The target was a DUF3783 domain-containing protein from Ruthenibacterium.

Target sequence: MKAHITSTPPTALCYGVSDDVKAVLREQEIVMKEIRPDELGCEVGSFLGRGRTRTGAPAVPPTESLLLMADFSRAQMNRLLDALRAAQAAVDFKAVLTPTNRDWTVADLMKELARERAAMQGRVEA

Starting minibinder: QSLRERLYKKILKALNKYEKENGVKVGGDYLLAFNVIEEDGKRYETLDLFLPDGSELKAKVEIQ

Here is the predicted structure of the unmutated complex.
Amino acid sequence: MKAHITSTPPTALCYGVSDDVKAVLREQEIVMKEIRPDELGCEVGSFLGRGRTRTGAPAVPPTESLLLMADFSRAQMNRLLDALRAAQAAVDFKAVLTPTNRDWTVADLMKELARERAAMQGRVEA
Amino acid sequence: QSLRERLYKKILKALNKYEKENGVKVGGDYLLAFNVIEEDGKRYETLDLFLPDGSELKAKVEIQ
Repeated sequence: MKAHITSTPPTALCYGVSDDVKAVLREQEIVMKEIRPDELGCEVGSFLGRGRTRTGAPAVPPTESLLLMADFSRAQMNRLLDALRAAQAAVDFKAVLTPTNRDWTVADLMKELARERAAMQGRVEA
Repeated sequence: QSLRERLYKKILKALNKYEKENGVKVGGDYLLAFNVIEEDGKRYETLDLFLPDGSELKAKVEIQ
């Protein structure tokens, strides 16, 4: 099954996700590409056949999970979020592939997502 | 205050307003999109949150 025909199918790039998450992706007929710990130093785009491959994965890989959505429509994103919630399939970081972050390494993307989560967890409402 | 910290503050303010106006707590149930855009010769760092109800929260900060 190829990712490119007359329309681009949605693709999920995953690191450290549970079997429950994988089952939801399968039910939604979403192409899944798994990122291994030794691939965390690779550019995000390299998993989609474009971009440059790098090496230099972190010595201690992150324990957090990542679900990165490529080529999803808004409707497809909403259906996946609903399905993950219904299945109680937890993912630590959920993000959308953009022209900007495709050139980041997966490790660098995950560092930035962790910084965002820390900022959100520190919020206090008056 | 760094450009990224300003971006996070803006998106957090938008999220707090959304939650107050709608009487809900979003928690971590959203998707993040980081981007850099160019408009009229200026560059901006952007952050979008895609919420479960299909709405979107946006923040934008100029890169100097």

All structures and effects on binding described here came from computation, and none was measured.

## L31R, N35K and F50H

The mutant carrying L31R, N35K and F50H showed a large loss in predicted affinity. It could not be placed reliably on the target, so the starting design stayed. Binder Leu31 had sat among the target's Met69, Met77, Leu81 and Val96, probably a poor place for a charge, although the other edits may have contributed.

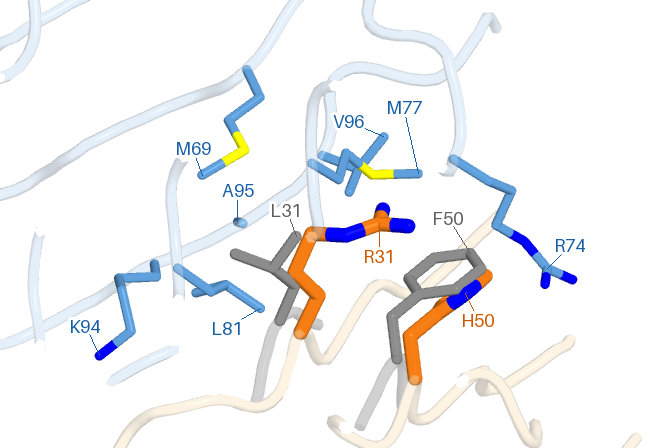
L31R and F50H overlaid on the earlier pose near target Met69, Arg74, Met77 and Leu81, with old side chains gray, new ones orange and target residues blue. These views use one predicted model apiece and draw its polar contacts as dashes; only those that persist from model to model count as bonds in the text.

## L32S

For this binder, L32S greatly helped predicted binding and was carried forward. Position 32, in the first strand, kept its backbone hydrogen bonds to target Lys94 and Val96. Leucine had rested against target Leu113 and Glu116, whereas serine hydrogen-bonded to Glu116. A small hydroxyl probably suited that carboxylate better, even though binder Tyr30 gave up its own bond to it.

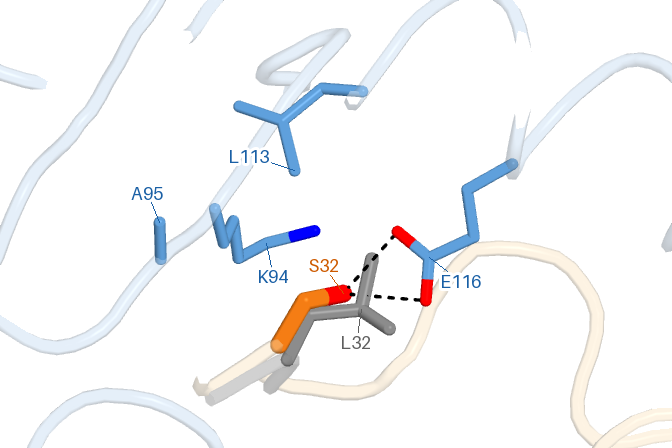
L32S beside target Lys94, Ala95, Leu113 and Glu116.

## L31V and F50Y

The computed verdict on L31V with F50Y was an improved binder, and both edits were kept. Binder Val31 stayed in the hydrophobic patch, trading target Val96 for Ala95. In the second strand, Tyr50 retained the phenylalanine's contacts with target Arg74 and Val96 and added Met77. The pair may have fitted the patch better, but neither edit was tested alone.

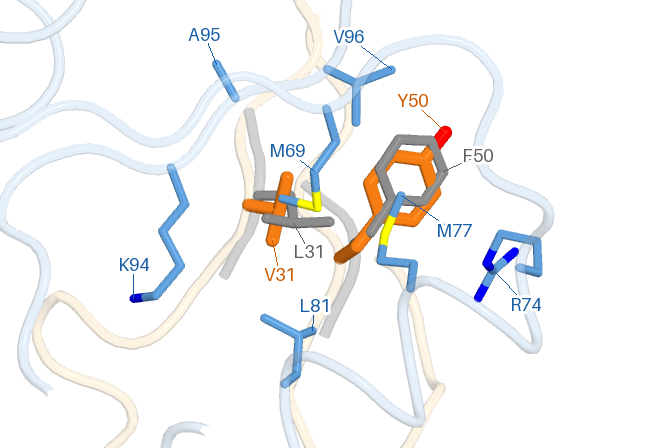
L31V and F50Y among target Met69, Arg74, Met77, Leu81 and Val96.

## R4Y, Y8K and N35Y

With R4Y, Y8K and N35Y, the complex was predicted to form far less readily. On the binder's helix, Tyr4 lost the arginine's salt bridge to target Glu112. Lys8 supplied another, but lay near the target's like-charged Arg115. On the binder's first strand, Tyr35 lacked the asparagine's hydrogen bonds to target Thr100. Any of these could have mattered, and none of the edits was kept.

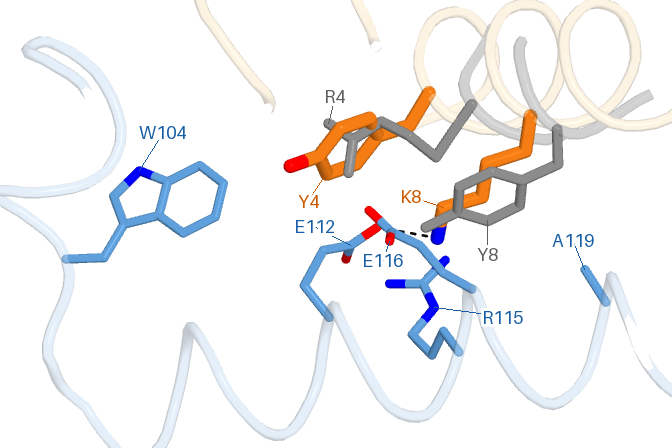
Y8K and R4Y facing target Trp104, Glu112, Arg115 and Glu116.

## L12Q, L49D and P52K

Modelled against the target, the mutant with L12Q, L49D and P52K suffered a large loss in affinity and gave no trustworthy complex. Binder Leu12 had touched target Met120 and Arg123, while binder Leu49 had no consistent partner. Pro52, in a binder loop, had lain against target Arg85, which might repel a lysine, but without a pose the cause remained open.

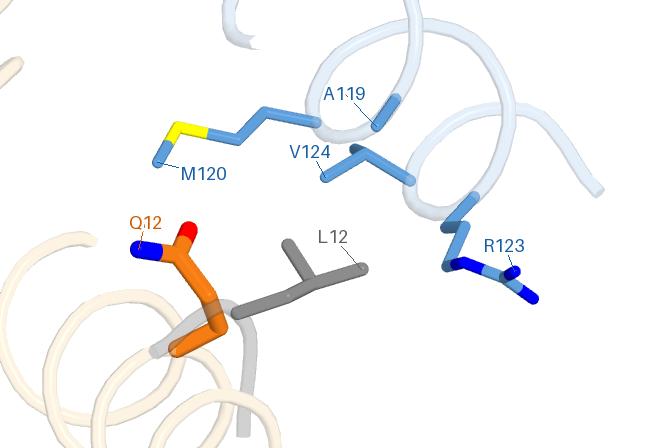
L12Q superimposed on the earlier pose, near target Ala119, Met120 and Arg123.

## N16I and V36T

Together, N16I and V36T were about neutral for predicted binding and were not retained. On the binder's helix, Ile16 reached target Arg123, where asparagine had made no lasting contact. Binder Thr36 preserved the valine's hydrogen bond to target Thr100, as one might expect of a bond made by the backbone.

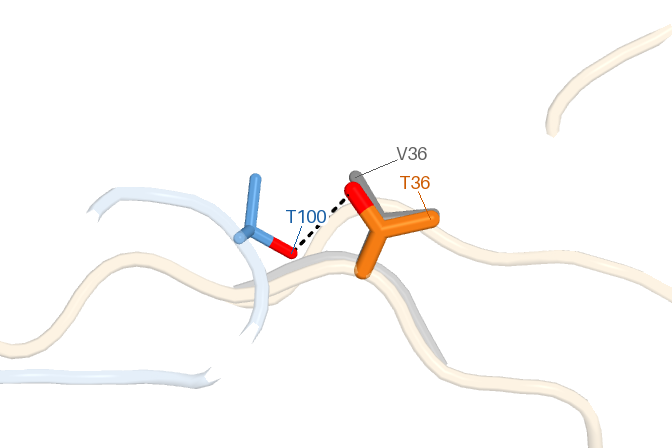
V36T next to target Thr100.

## S32L

For the reversion S32L, the prediction was an impaired binder, so serine stayed. The backbone pairing survived, but contact with target Leu113 and Glu116 replaced the hydrogen bond to Glu116. This supported the idea that a small polar group was worth more here than added hydrophobic surface.

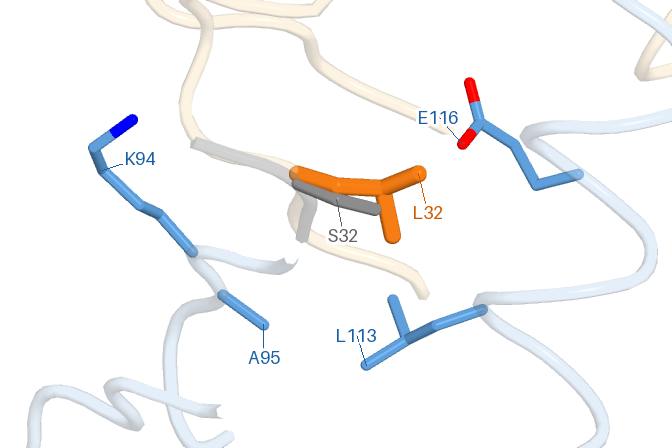
S32L beside target Lys94, Ala95, Leu113 and Glu116.

## S32F, L47K and Y50W

After S32F, L47K and Y50W, the complex was expected to form much less readily. Binder Phe32 lay against target Glu116 and Met120 and no longer paired with the backbone of Lys94 and Val96. Binder Trp50 lost target Arg74, while binder Lys47 gained salt bridges to target Glu112 and Glu116. Disrupted strand pairing was a plausible cause, though the edits were not separated.

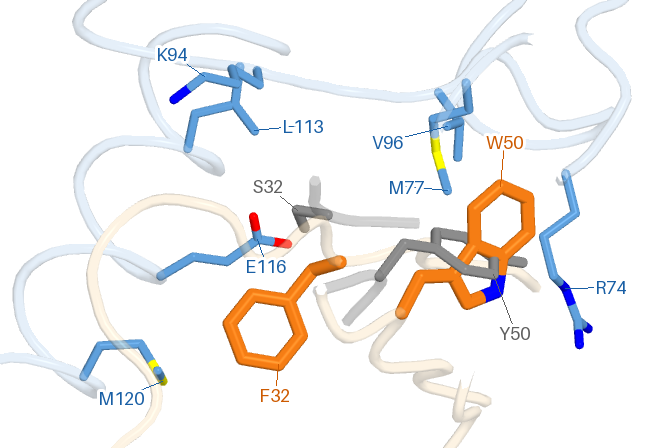
S32F and Y50W with target Arg74, Met77, Lys94, Val96, Glu116 and Met120.

## Y8M, L12A and Y50W

The mutant combining Y8M, L12A and Y50W showed little change in computed affinity, and the best design so far stood. Binder Met8 lacked the tyrosine's hydrogen bond to target Glu112 but still covered Arg115 and Glu116. Binder Ala12 kept target Met120, and binder Trp50 kept target Arg74 and Met77. Tryptophan could therefore be accommodated, at least in this company.

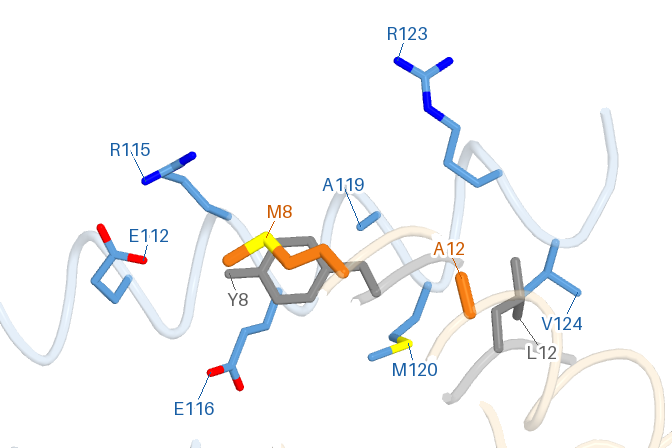
Y8M and L12A along target Glu112, Arg115, Glu116, Met120 and Arg123.

## E5Y, Y8N and A33Q

In combination, E5Y, Y8N and A33Q left predicted binding about the same and were set aside. Binder Tyr5 newly reached the target's tail, from Val124 to Ala126, and binder Gln33 settled against target Val96 and Thr98. Binder Asn8 lost the tyrosine's contacts with target Glu112 and Arg115. Gains and losses may have cancelled, or each may have mattered little.

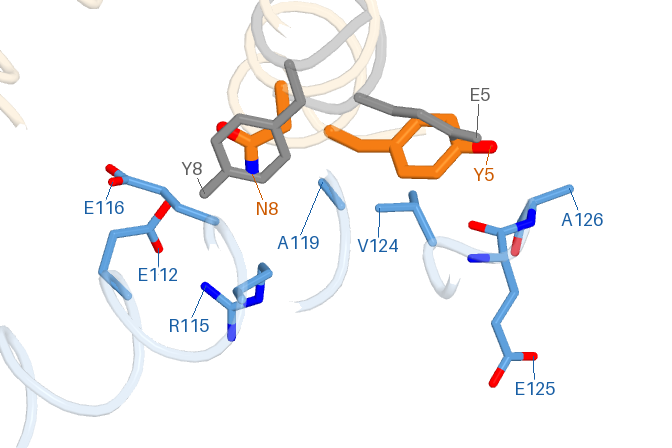
Y8N and E5Y near target Glu112, Arg115, Glu116, Val124 and Glu125.

## L12A, K25S and L47A

The verdict on L12A, K25S and L47A was a better predicted binder, which became the best design so far. Binder Ala12 held on to target Met120 and exchanged Arg123 for Ala119. In the second strand, Ala47 largely withdrew from target Glu116, which binder Ile11 now contacted. Loop position 25 had no regular partner before or after. Smaller side chains may have let the helix settle differently, but no single edit could take the credit.

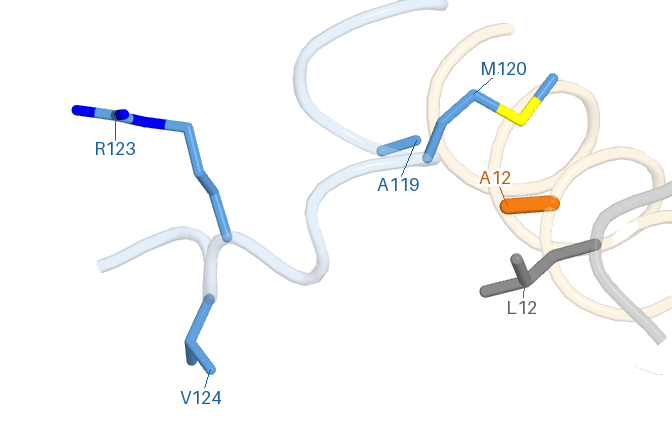
L12A opposite target Ala119, Met120, Arg123 and Val124.

## A33V

Upon A33V, the modelled complex formed about as readily, and alanine was retained. In the binder's first strand, Ala33 had only grazed target Val96 and Thr98. Valine made fuller contact with Val96, but filling that space apparently offered little.

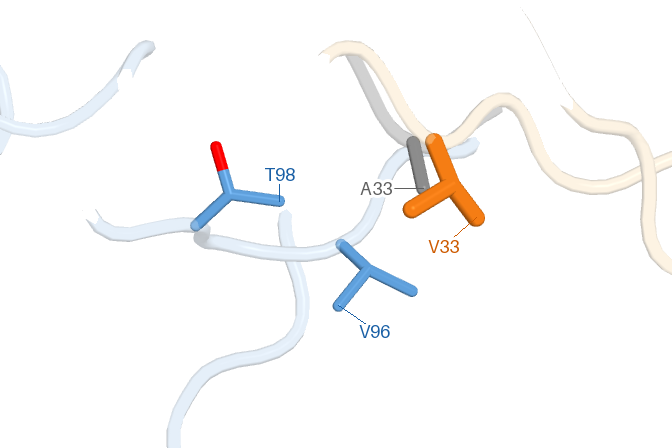
A33V beside target Val96 and Thr98.

## S32E and A47K

The mutant with S32E and A47K lost predicted affinity. Binder Glu32 maintained the strand pairing, but put a negative charge beside target Glu116, where serine had offered a hydrogen bond. Binder Lys47 formed a salt bridge to the same glutamate. Repulsion between the acids was a reasonable explanation, although the lysine's bulk may also have been unwelcome.

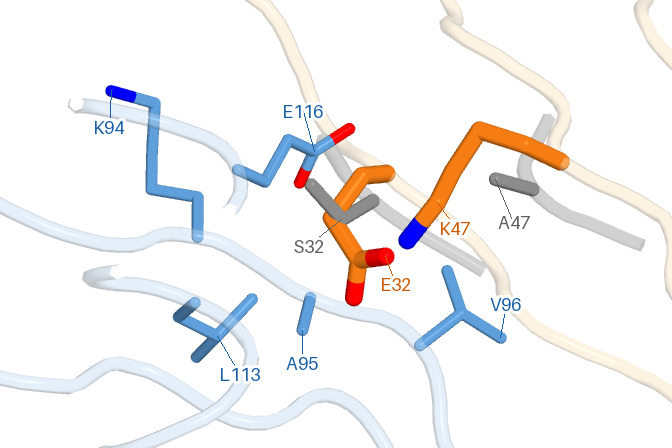
S32E and A47K around target Lys94, Val96, Leu113 and Glu116.

## V36T

On its own, V36T was essentially neutral for computed binding and was not adopted. Threonine kept the valine's backbone bond and contact with target Thr100 and added a hydrogen bond to it. Such a bond often merely replaces one to water, which may be why it brought no clear benefit.

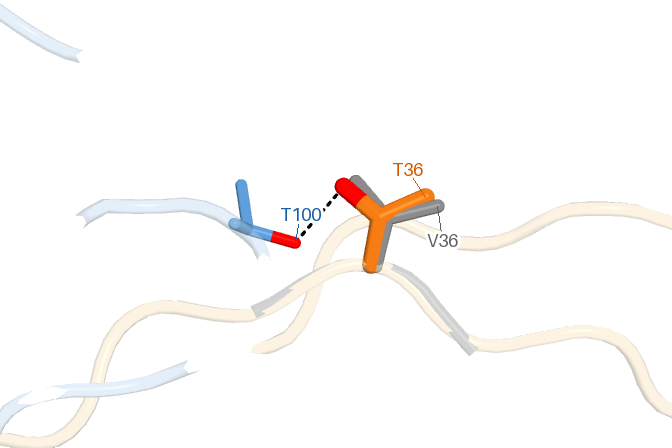
V36T against target Thr100.

## G28S and S32L

For G28S with S32L, the computed result was a weaker binder. Ser28, in a binder loop, leaned on target Arg117, which glycine had hardly reached. Binder Leu32 again forfeited the hydrogen bond to target Glu116. Since S32L had already done harm alone, it was the likelier cause.

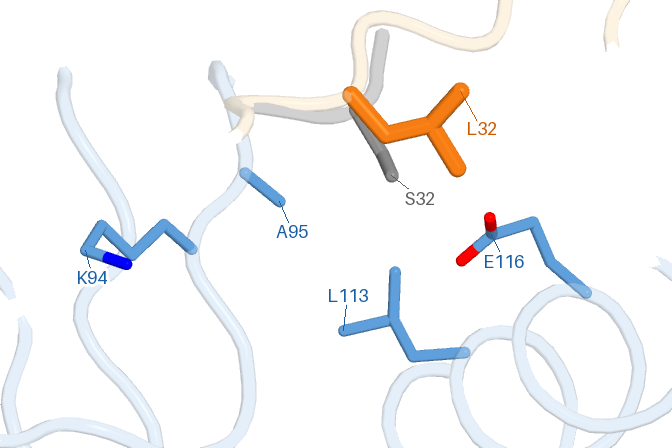
S32L with target Lys94, Ala95, Leu113 and Glu116.

## V36N and P52E

With V36N and P52E, the complex was predicted to form about as readily, and neither edit went forward. Binder Asn36 kept the backbone bond to target Thr100 without the valine's packing. Binder Glu52 made a salt bridge to target Arg85, which proline had only brushed, yet the pair of edits showed no net advantage.

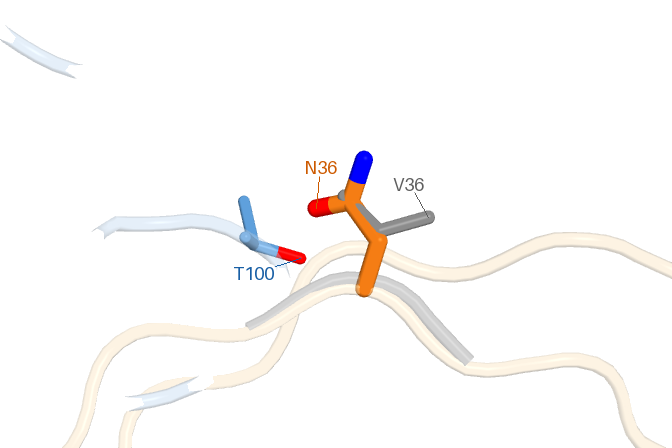
V36N next to target Thr100.

## L15H

The L15H mutant showed no appreciable change in predicted affinity, so leucine remained. From the binder's helix, either side chain rested on target Met120, suggesting that this contact did not require an aliphatic residue.

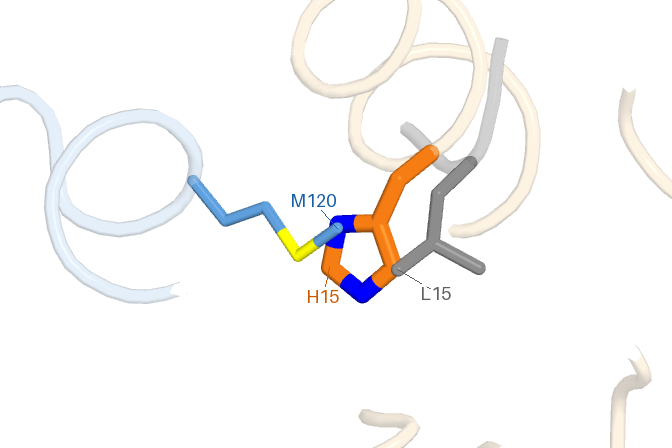
L15H beside target Met120.

## I11R and L49I

For this binder, I11R with L49I severely hindered predicted binding. On the helix, Ile11 had contacted target Glu116 and Met120; arginine gained a salt bridge to the former and lost the latter. In the second strand, Leu49 had by now also come to rest on that methionine, whereas isoleucine did not. Uncovering target Met120 probably cost more than the salt bridge repaid, though each edit's share was unknown.

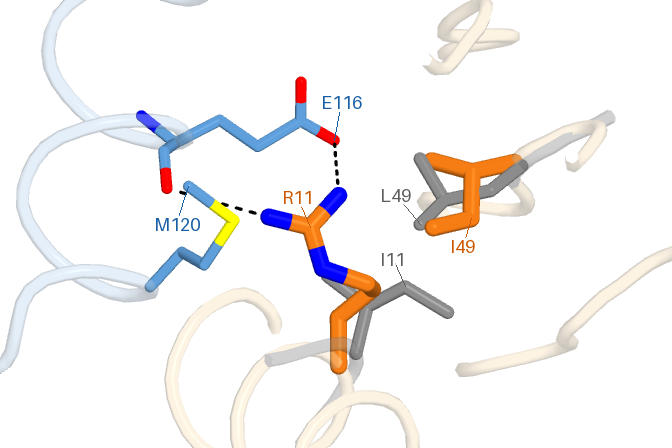
I11R and L49I near target Glu116 and Met120.

## The best design and what the target favored

The best design overall carried L12A, K25S, L31V, L32S, L47A and F50Y. It was predicted to bind far better than the start, with a confidently modelled interface.

Final sequence: QSLRERLYKKIAKALNKYEKENGVSVGGDYVSAFNVIEEDGKRYETADLYLPDGSELKAKVEIQ

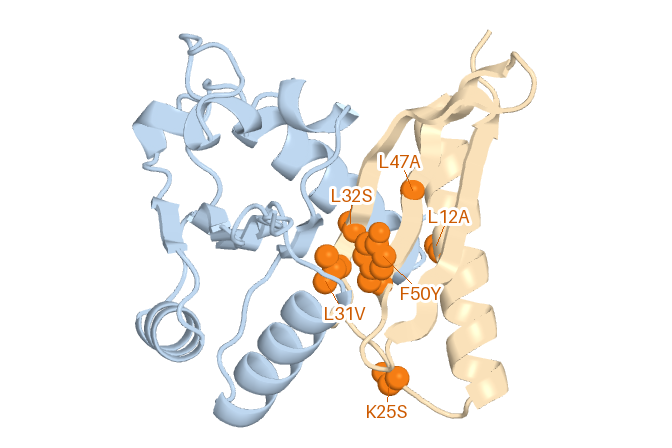
The whole final complex, with the target pale blue, the binder pale orange and side chains that differ from the start as orange spheres.

The predictions favored a binder whose first strand ran along the target's strand and adjoining loop, with backbone hydrogen bonds from binder positions 32, 34 and 36 to target Lys94, Val96, Thr98 and Thr100. The clearest preference was for serine at binder position 32, small and able to hydrogen-bond to target Glu116. Leucine did worse there, as did mutants containing phenylalanine or glutamate. Position 36 accepted valine, threonine or asparagine.

Around that strand, the favored design used hydrophobic and aromatic side chains. Binder Val31 and Tyr50 covered the patch around target Met77, and binder Phe34, never varied, met target Trp104, Leu109 and Leu113. Binder Ile11, Ala12, Leu15, Tyr30 and Leu49 surrounded target Met120. Polar contacts included binder Arg4 with target Glu112 and binder Asn35 with target Thr100.

On the evidence of combined edits, the predictions argued against introducing charge at binder positions 11, 31, 32, 47 or 49. They favored preserving the strand pairing and hydrophobic cover, since extra salt bridges and hydrogen bonds did not reliably improve computed binding.